# Substitutions in a nanobody designed against arsenate reductase

The starting design is a 121-residue nanobody (VHH) that sits across loops and helices of its target, arsenate reductase. All structures and binding effects here are computed rather than measured, and may be mistaken.

Target sequence: MITIYQYPKCSTCQRAMTELKQLVSDFEVIDVKANPPKAQDLKHWMETSGYTIKNFFNTSGNSYRDLGLKDKIDHLSLDEAAELLATDGMLIKRPILIKDGNVLQVGYRKPYQDLNLS

Starting design: EVQLVESGGGVVQPGGSLRLSCAASGFDISEYAMSWVRQAPGKGPEWVSGITEDGDGTLYADSVKGRFTISRDNSKNTLYLQMNSLRPEDTALYYCARDDEIDGYDGGYVSSQGTLVTVSS

Predicted structure:
């Protein structure tokens, strides 16, 4: 099961969605602002994905700047980060591509065709 | 004040090369994914390439893959686009932009100038 957490107004997400549709016929689409992932899922992803805690944060967004996270991000525990990300979906780096509950990619960093989607 | 200033455009023959620069001031580009966007005369804007905050990820429109290379130097607060094997259809005004902020321009800056690339015999 392929799931993509994305934000419909984000142009990067729109490009990622366009590629994903060419590669996979059936996948779940979740609006990260409307339906942010639960802290438990975020914690699992950060623990198991090989990406850093900071990689899960939308560092360019207003929510990140308004909370002053640039100065704090390196000192957040995993639990603190997961709880914070779950409170405001605009803090979450997008898109996030999930296969069978596990992260394939956080952010749109390389073409999805180069990932093992099958 | 947040500013992006593009440079390096010019007139070049088909098959030629140009290197564009985008100097950022008033903000730290290391916190942002960045893009190059181009607009040909009479056309809408076309996304060309993007690069992640840390430089680990690069992506290209199909029309420029293998010919263009995006890069960044966060210590100089600068974004680059190396354009090789230029074609007449690459003629456009080229802009840099902050990603994620394109959806709302939350950083408050949009390049007003761009740099013109003309590919002509």
């Amino acid at each position: 099961m392929i799931t993509i957490y994305q934000y419909p107004k984000c142009s990067t997400c729109q490009r990622a969605m366009t590629e994903l549709k060419q590669l996979v016929s059936d996948f779940e689409v979740i609006d990260v602002k409307a339906n942010p992932p639960k802290a438990q899922d975020l914690k699992h992803w950060m623990e198991t994905s090989g990406y850093t805690i900071k990689n899960f944060f939308n560092t360019s967004g207003n929510s990140y700047r308004d909370l002053g996270l640039k100065d704090k991000i390196d000192h957040l525990s995993l639990d603190e980060a997961a709880e914070l990300l779950a409170t405001d979906g605009m803090l979450i780096k997008r898109p996030i591509l999930i296969k069978d509950g596990n992260v394939l990619q956080v952010g749109y960093r390389k073409p999805y065709q180069d990932l093992n989607l099958s | 004040e947040v500013q992006l200033v593009e440079s390096g455009g010019g007139v070049v023959q088909p098959g030629g090369s140009l290197r564009l620069s985008c100097a950022a001031s008033g903000f730290d580009i290391s916190e942002y994914a960045m893009s190059w966007v181009r607009q040909a005369p009479g056309k809408g804007p076309e996304w060309v390439s993007g690069i992640t905050e840390d430089g680990d990820g690069t992506l290209y429109a199909d029309s420029v893959k293998g010919r263009f290379t995006i890069s960044r130097d966060n210590s100089k607060n600068t974004l680059y686009l190396q354009m090789n094997s230029l074609r007449p259809e690459d003629t456009a005004l080229y802009y840099c932009a902050r990603d994620d902020e394109i959806d709302g321009y939350d950083g408050g800056y949009v390049s007003s100038q761009g740099t013109l690339v003309t590919v002509s015999s």

Numbering is sequential along each chain and follows no antibody scheme. Binder Asp28, Glu53, Asp54 and Asp99 form salt bridges with target Lys70, Lys93, Arg109 and Arg15, respectively. Binder Trp47 and Thr52 rest against target Arg15 and Arg109, respectively, and binder Thr58 pairs its backbone with that of Arg109. Nearby, binder Leu59 lies against target Tyr108, Lys110 and Pro111. Each variant is made from, and compared with, the baseline: the best design up to that point.

## S35L/G107Y

Here S35L/G107Y sharply lowers predicted binding. In the baseline, binder Ser35 only grazes target Arg15, and binder Gly107 has no lasting contact. The variant cannot be placed reliably on the target. Added bulk may disturb the nanobody's own structure, but neither substitution can be singled out.

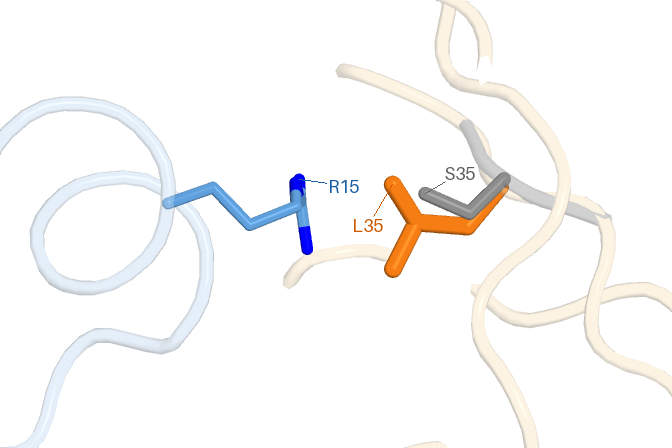
S35L laid onto the baseline pose, with the old side chain in gray, the new one in orange and target Arg15 in blue. These views use one predicted model apiece and draw its polar contacts as dashes; the text goes by what most predictions agree on, which may be fewer bonds.

## D106R

D106R makes predicted binding essentially no different, and the baseline stands. Binder Asp106 lies against target Asn62 and hydrogen-bonds to it, whereas arginine finds no consistent partner. That contact therefore appears to contribute little.

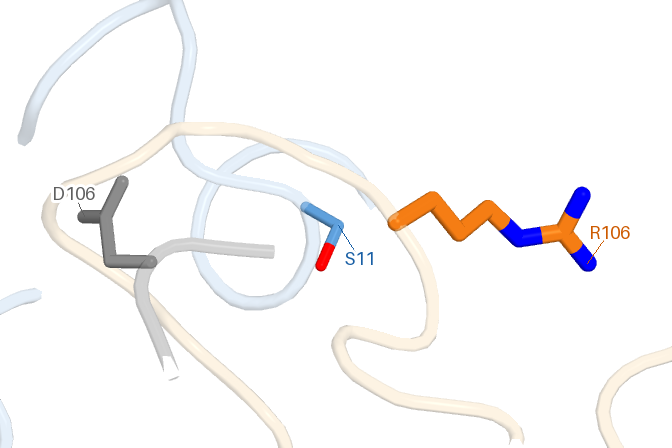
D106R and target Ser11, with the old binder laid onto the new pose.

## D28G

The D28G variant is predicted to engage the target about as strongly as the baseline does, and is not retained. Glycine gives up the salt bridge to target Lys70, while binder Glu53 gains a hydrogen bond to target Thr59. The new bond may compensate, or the bridge may be worth little, as is common for charge pairs exposed to water.

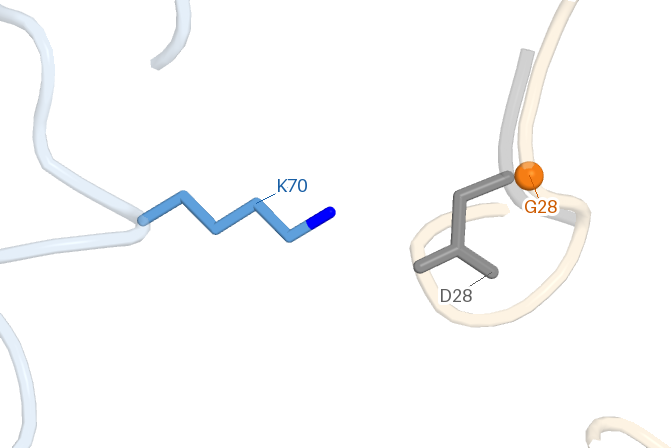
D28G beside target Lys70.

## Y32N

The Y32N variant loses predicted affinity. Binder Tyr32 rests against target Ser60 and hydrogen-bonds to target Arg65; the shorter asparagine only hydrogen-bonds to Ser60. Binder Asp103 gains contact with target Ser11, but binder Arg98 comes close to the similarly charged Arg65. Lost ring packing and this repulsion plausibly outweigh the gains.

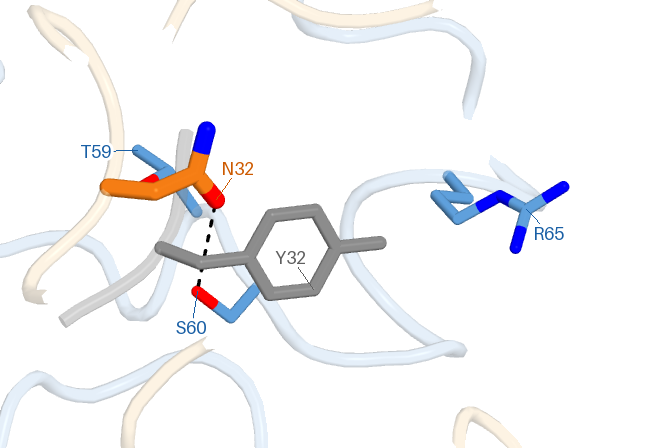
Y32N with target Thr59, Ser60 and Arg65.

## E31R

In mutant E31R, predicted target binding is greatly diminished. Binder Glu31 makes a backbone hydrogen bond to target Thr59 and lies against target Lys70. With arginine, no dependable arrangement of the complex emerges. A positive charge beside the lysine is a likely cause.

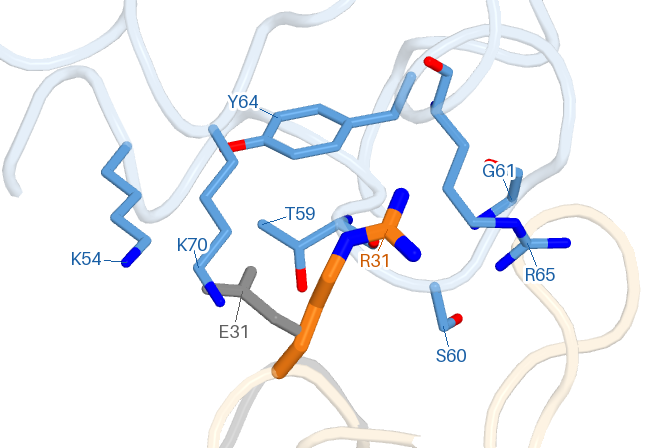
E31R laid onto the baseline pose among target residues including Lys54, Thr59, Arg65 and Lys70.

## Y32F/L59D

Here Y32F/L59D greatly lowers computed binding, and the binder's placement becomes uncertain. Phenylalanine lacks the hydroxyl with which binder Tyr32 can bond to target Arg65. Aspartate puts a short, charged group where binder Leu59 meets target Tyr108, Lys110 and Pro111. Either substitution, or both, could be responsible.

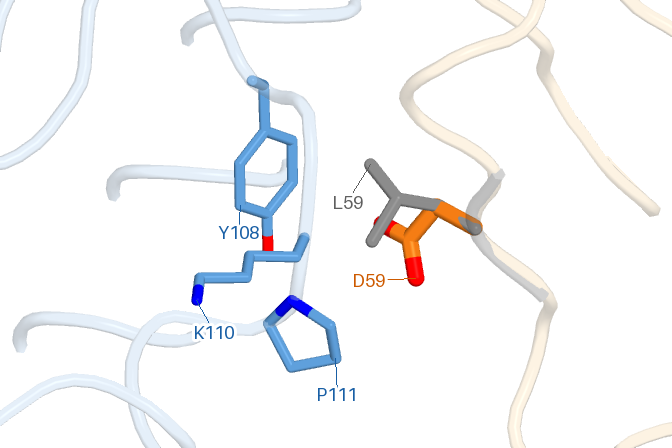
L59D laid onto the baseline pose beside target Tyr108, Lys110 and Pro111.

## E53Q

E53Q makes predicted binding much weaker. Binder Glu53 forms a salt bridge with target Lys93, whereas the variant has no well-defined bound position. Glutamine keeps nearly the same size and shape but is neutral, which suggests that the negative charge itself matters.

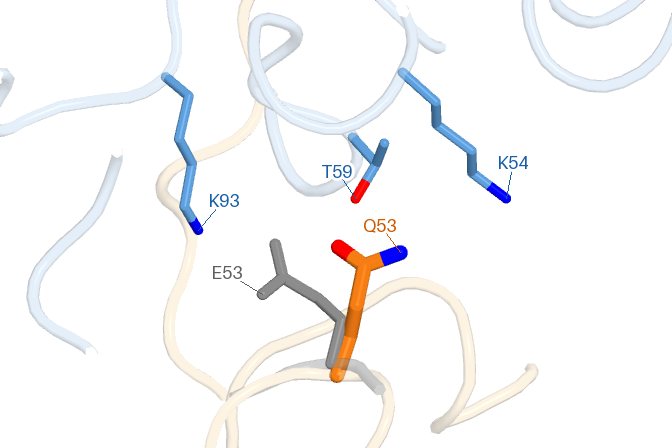
E53Q laid onto the baseline pose with target Lys54, Thr59 and Lys93.

## D99Y

The D99Y variant is expected to engage the target far less strongly than the baseline does. Binder Asp99 pairs with target Arg15, and with tyrosine the modelled complex is unreliable. A bulky, neutral ring cannot reproduce the salt bridge and may also crowd the site.

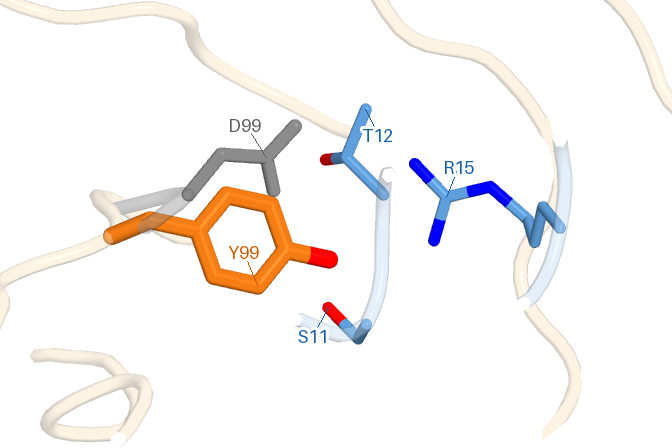
D99Y with target Ser11, Thr12 and Arg15.

## L59F

The L59F variant suffers a large loss of predicted affinity. Binder Leu59 fits against target Tyr108, Lys110 and Pro111, but the variant finds no convincing position on the target. Because phenylalanine is also hydrophobic, the loss points to a requirement of size or shape.

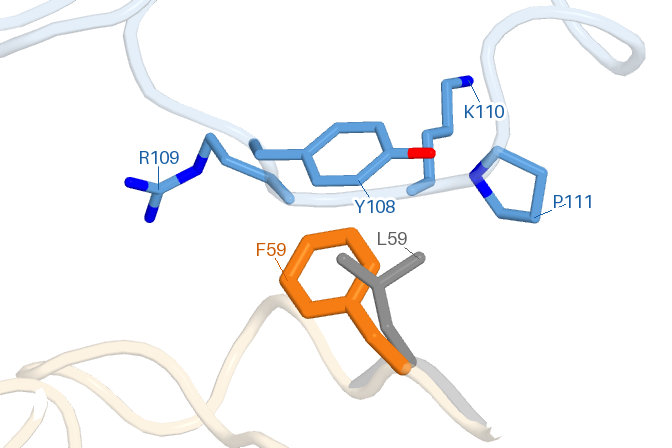
L59F laid onto the baseline pose beside target Tyr108, Arg109, Lys110 and Pro111.

## E31L

In mutant E31L, predicted target binding is enhanced, and this variant replaces the starting design as the baseline. Binder Leu31 keeps the backbone hydrogen bond to target Thr59 and the contact with target Lys70, and adds packing against Thr59. Taken with E31R, this suggests that the site rewards nonpolar contact, needs no negative charge and tolerates a positive one poorly.

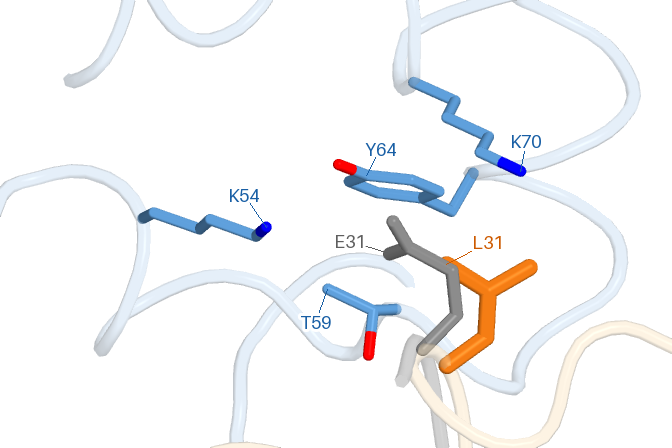
E31L with target Lys54, Thr59, Tyr64 and Lys70.

## A33E

Here A33E raises predicted binding, and it joins E31L in the baseline. Binder Ala33 has no persistent target contact. The longer glutamate reaches target Thr12 with a hydrogen bond and target Lys93 with a salt bridge. The gain probably comes from placing another carboxylate by the lysine that binder Glu53 already engages.

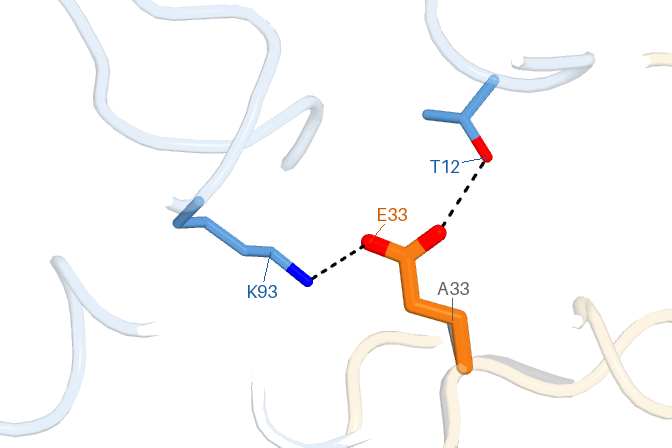
A33E with target Thr12 and Lys93.

## G57S/Y105G

G57S/Y105G makes computed binding far weaker. In the baseline, binder Gly57 and Tyr105 only brush target Arg109 and Lys9, respectively. In the variant the binder shifts, its Ser57 skimming target Thr52, Lys54 and Asn55, and its Gly105 skimming target Thr12, Lys93 and Arg94.

Binder Asp103 gains hydrogen bonding to target Ser11, but binder Leu31 loses target Thr59 and binder Asp28 loses target Lys70. Removing one glycine and adding another may reshape the loops, though the effects cannot be separated.

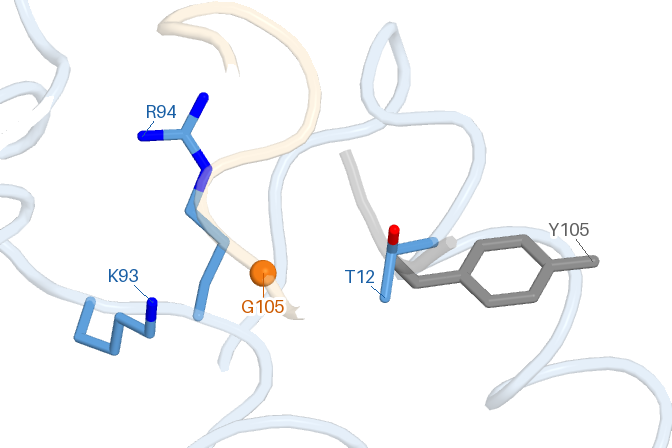
Y105G with target Thr12, Lys93 and Arg94, the old binder laid onto the new pose.

## G57A

The G57A variant is predicted to engage the target much less strongly than the baseline does. Alanine makes fuller contact with target Arg109 than glycine does, and binder Asp56 gains a salt bridge to it. However, the arginine loses its packing with binder Thr52, its salt bridge with binder Asp54 and its backbone pairing with binder Thr58. Even a methyl group seems enough to upset this network, through crowding or a changed backbone conformation.

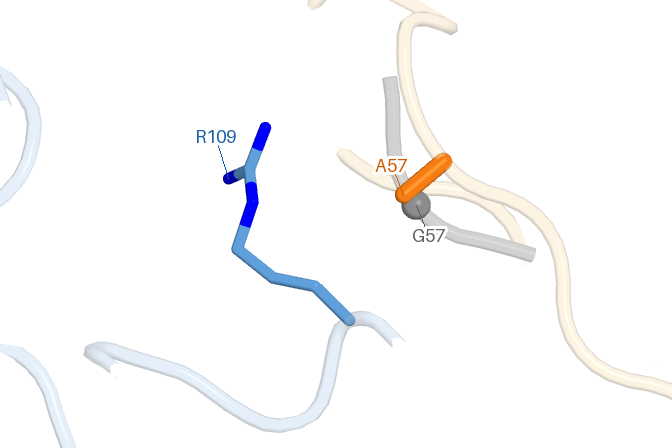
G57A beside target Arg109.

## E101D/I102G

The E101D/I102G variant gains predicted affinity and becomes the baseline. Binder Glu101 simply rests against target Gly61, whereas Asp101 hydrogen-bonds to target Asn58 and forms both a salt bridge and a backbone hydrogen bond with target Arg94. Binder position 102 trades a glancing contact with target Asn62 for equally light ones with target Tyr7, Lys9 and Cys10.

Binder Asp100 also gains backbone hydrogen bonding with target Ser11, and binder Glu33 settles against target Thr12. Glycine's flexibility may help the shorter acid seat itself, but the credit belongs to the pair.

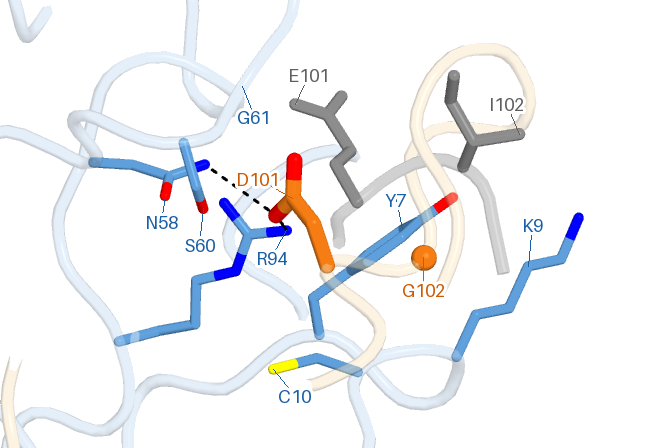
E101D/I102G with target residues including Tyr7, Lys9, Cys10, Asn58, Gly61 and Arg94.

## G57Y

In mutant G57Y, modelled target binding is severely diminished. Where glycine makes only faint contact, tyrosine lies against target Arg109 and Lys110. As with alanine, Arg109 gains a salt bridge to binder Asp56 but parts from binder Thr52 and Asp54. Binder Glu33 also loses its packing with target Thr12. Similar results from small and large side chains suggest that this position needs glycine.

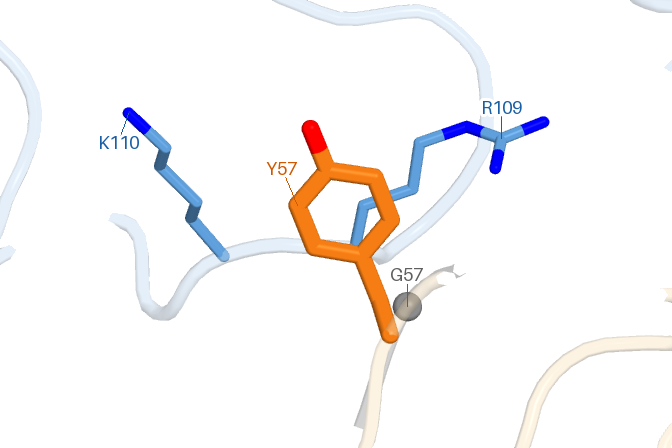
G57Y with target Arg109 and Lys110.

## E33L/D99Y

Here E33L/D99Y steeply lowers predicted binding. Binder Glu33's bonds to target Thr12 and Lys93 disappear, as does binder Asp99's bridge to target Arg15. The binder moves, bringing its Leu33 against target Arg109 and its Tyr99 against target Tyr108. Binder Asp54 and Asp100 lose their bonds to target Arg109 and Ser11, respectively. The acids probably help hold the binder in register. D99Y alone is strongly unfavorable in the starting design, so the share due to E33L is unknown.

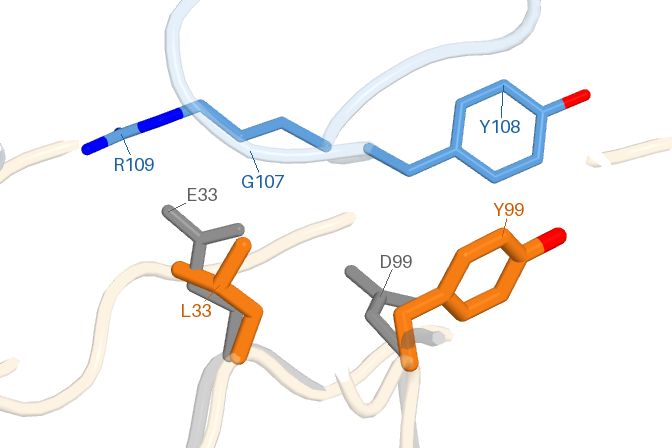
E33L/D99Y with target Gly107, Tyr108 and Arg109, the old binder laid onto the new pose.

## E31L/A33E/E101D/I102G and what the target favors

The best design overall carries E31L/A33E/E101D/I102G. Its predicted binding is far stronger than that of the starting design, and its interface is modelled with confidence.

Final design: EVQLVESGGGVVQPGGSLRLSCAASGFDISLYEMSWVRQAPGKGPEWVSGITEDGDGTLYADSVKGRFTISRDNSKNTLYLQMNSLRPEDTALYYCARDDDGDGYDGGYVSSQGTLVTVSS

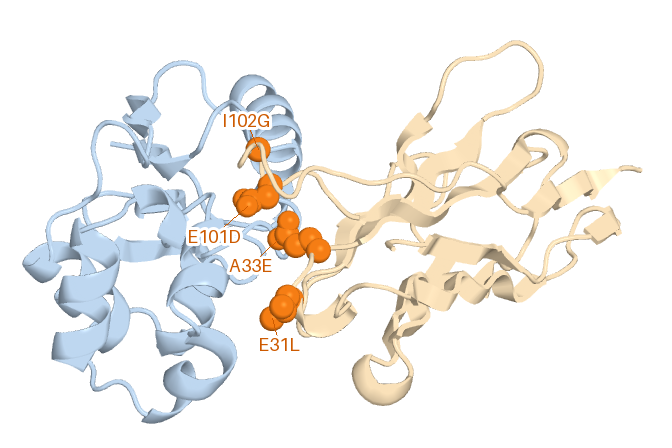
The whole final complex, with the target in pale blue, the binder in pale orange and the side chains that differ from the start as orange spheres.

The predictions favor acidic side chains placed precisely against the target's basic ones: binder Glu33 and Glu53 at target Lys93, binder Asp99 at target Arg15, and binder Asp101, accompanied by Gly102, at target Arg94. Not every acid matters equally, since binder Asp28 and Asp106 can each be replaced in the starting design with little predicted effect.

They also favor well-fitted packing: leucine at binder position 31 against target Thr59, tyrosine at binder position 32 against target Ser60, and leucine at binder position 59 against the target loop from Tyr108 to Pro111. Binder Gly57 appears to let its neighbors Thr52, Asp54 and Thr58 hold target Arg109.

The changes to avoid in the binder, on these predictions, are a positive charge at 31, a small polar residue at 32, neutral replacements for the acids at 53 and 99, an aromatic ring at 59, and any side chain at 57.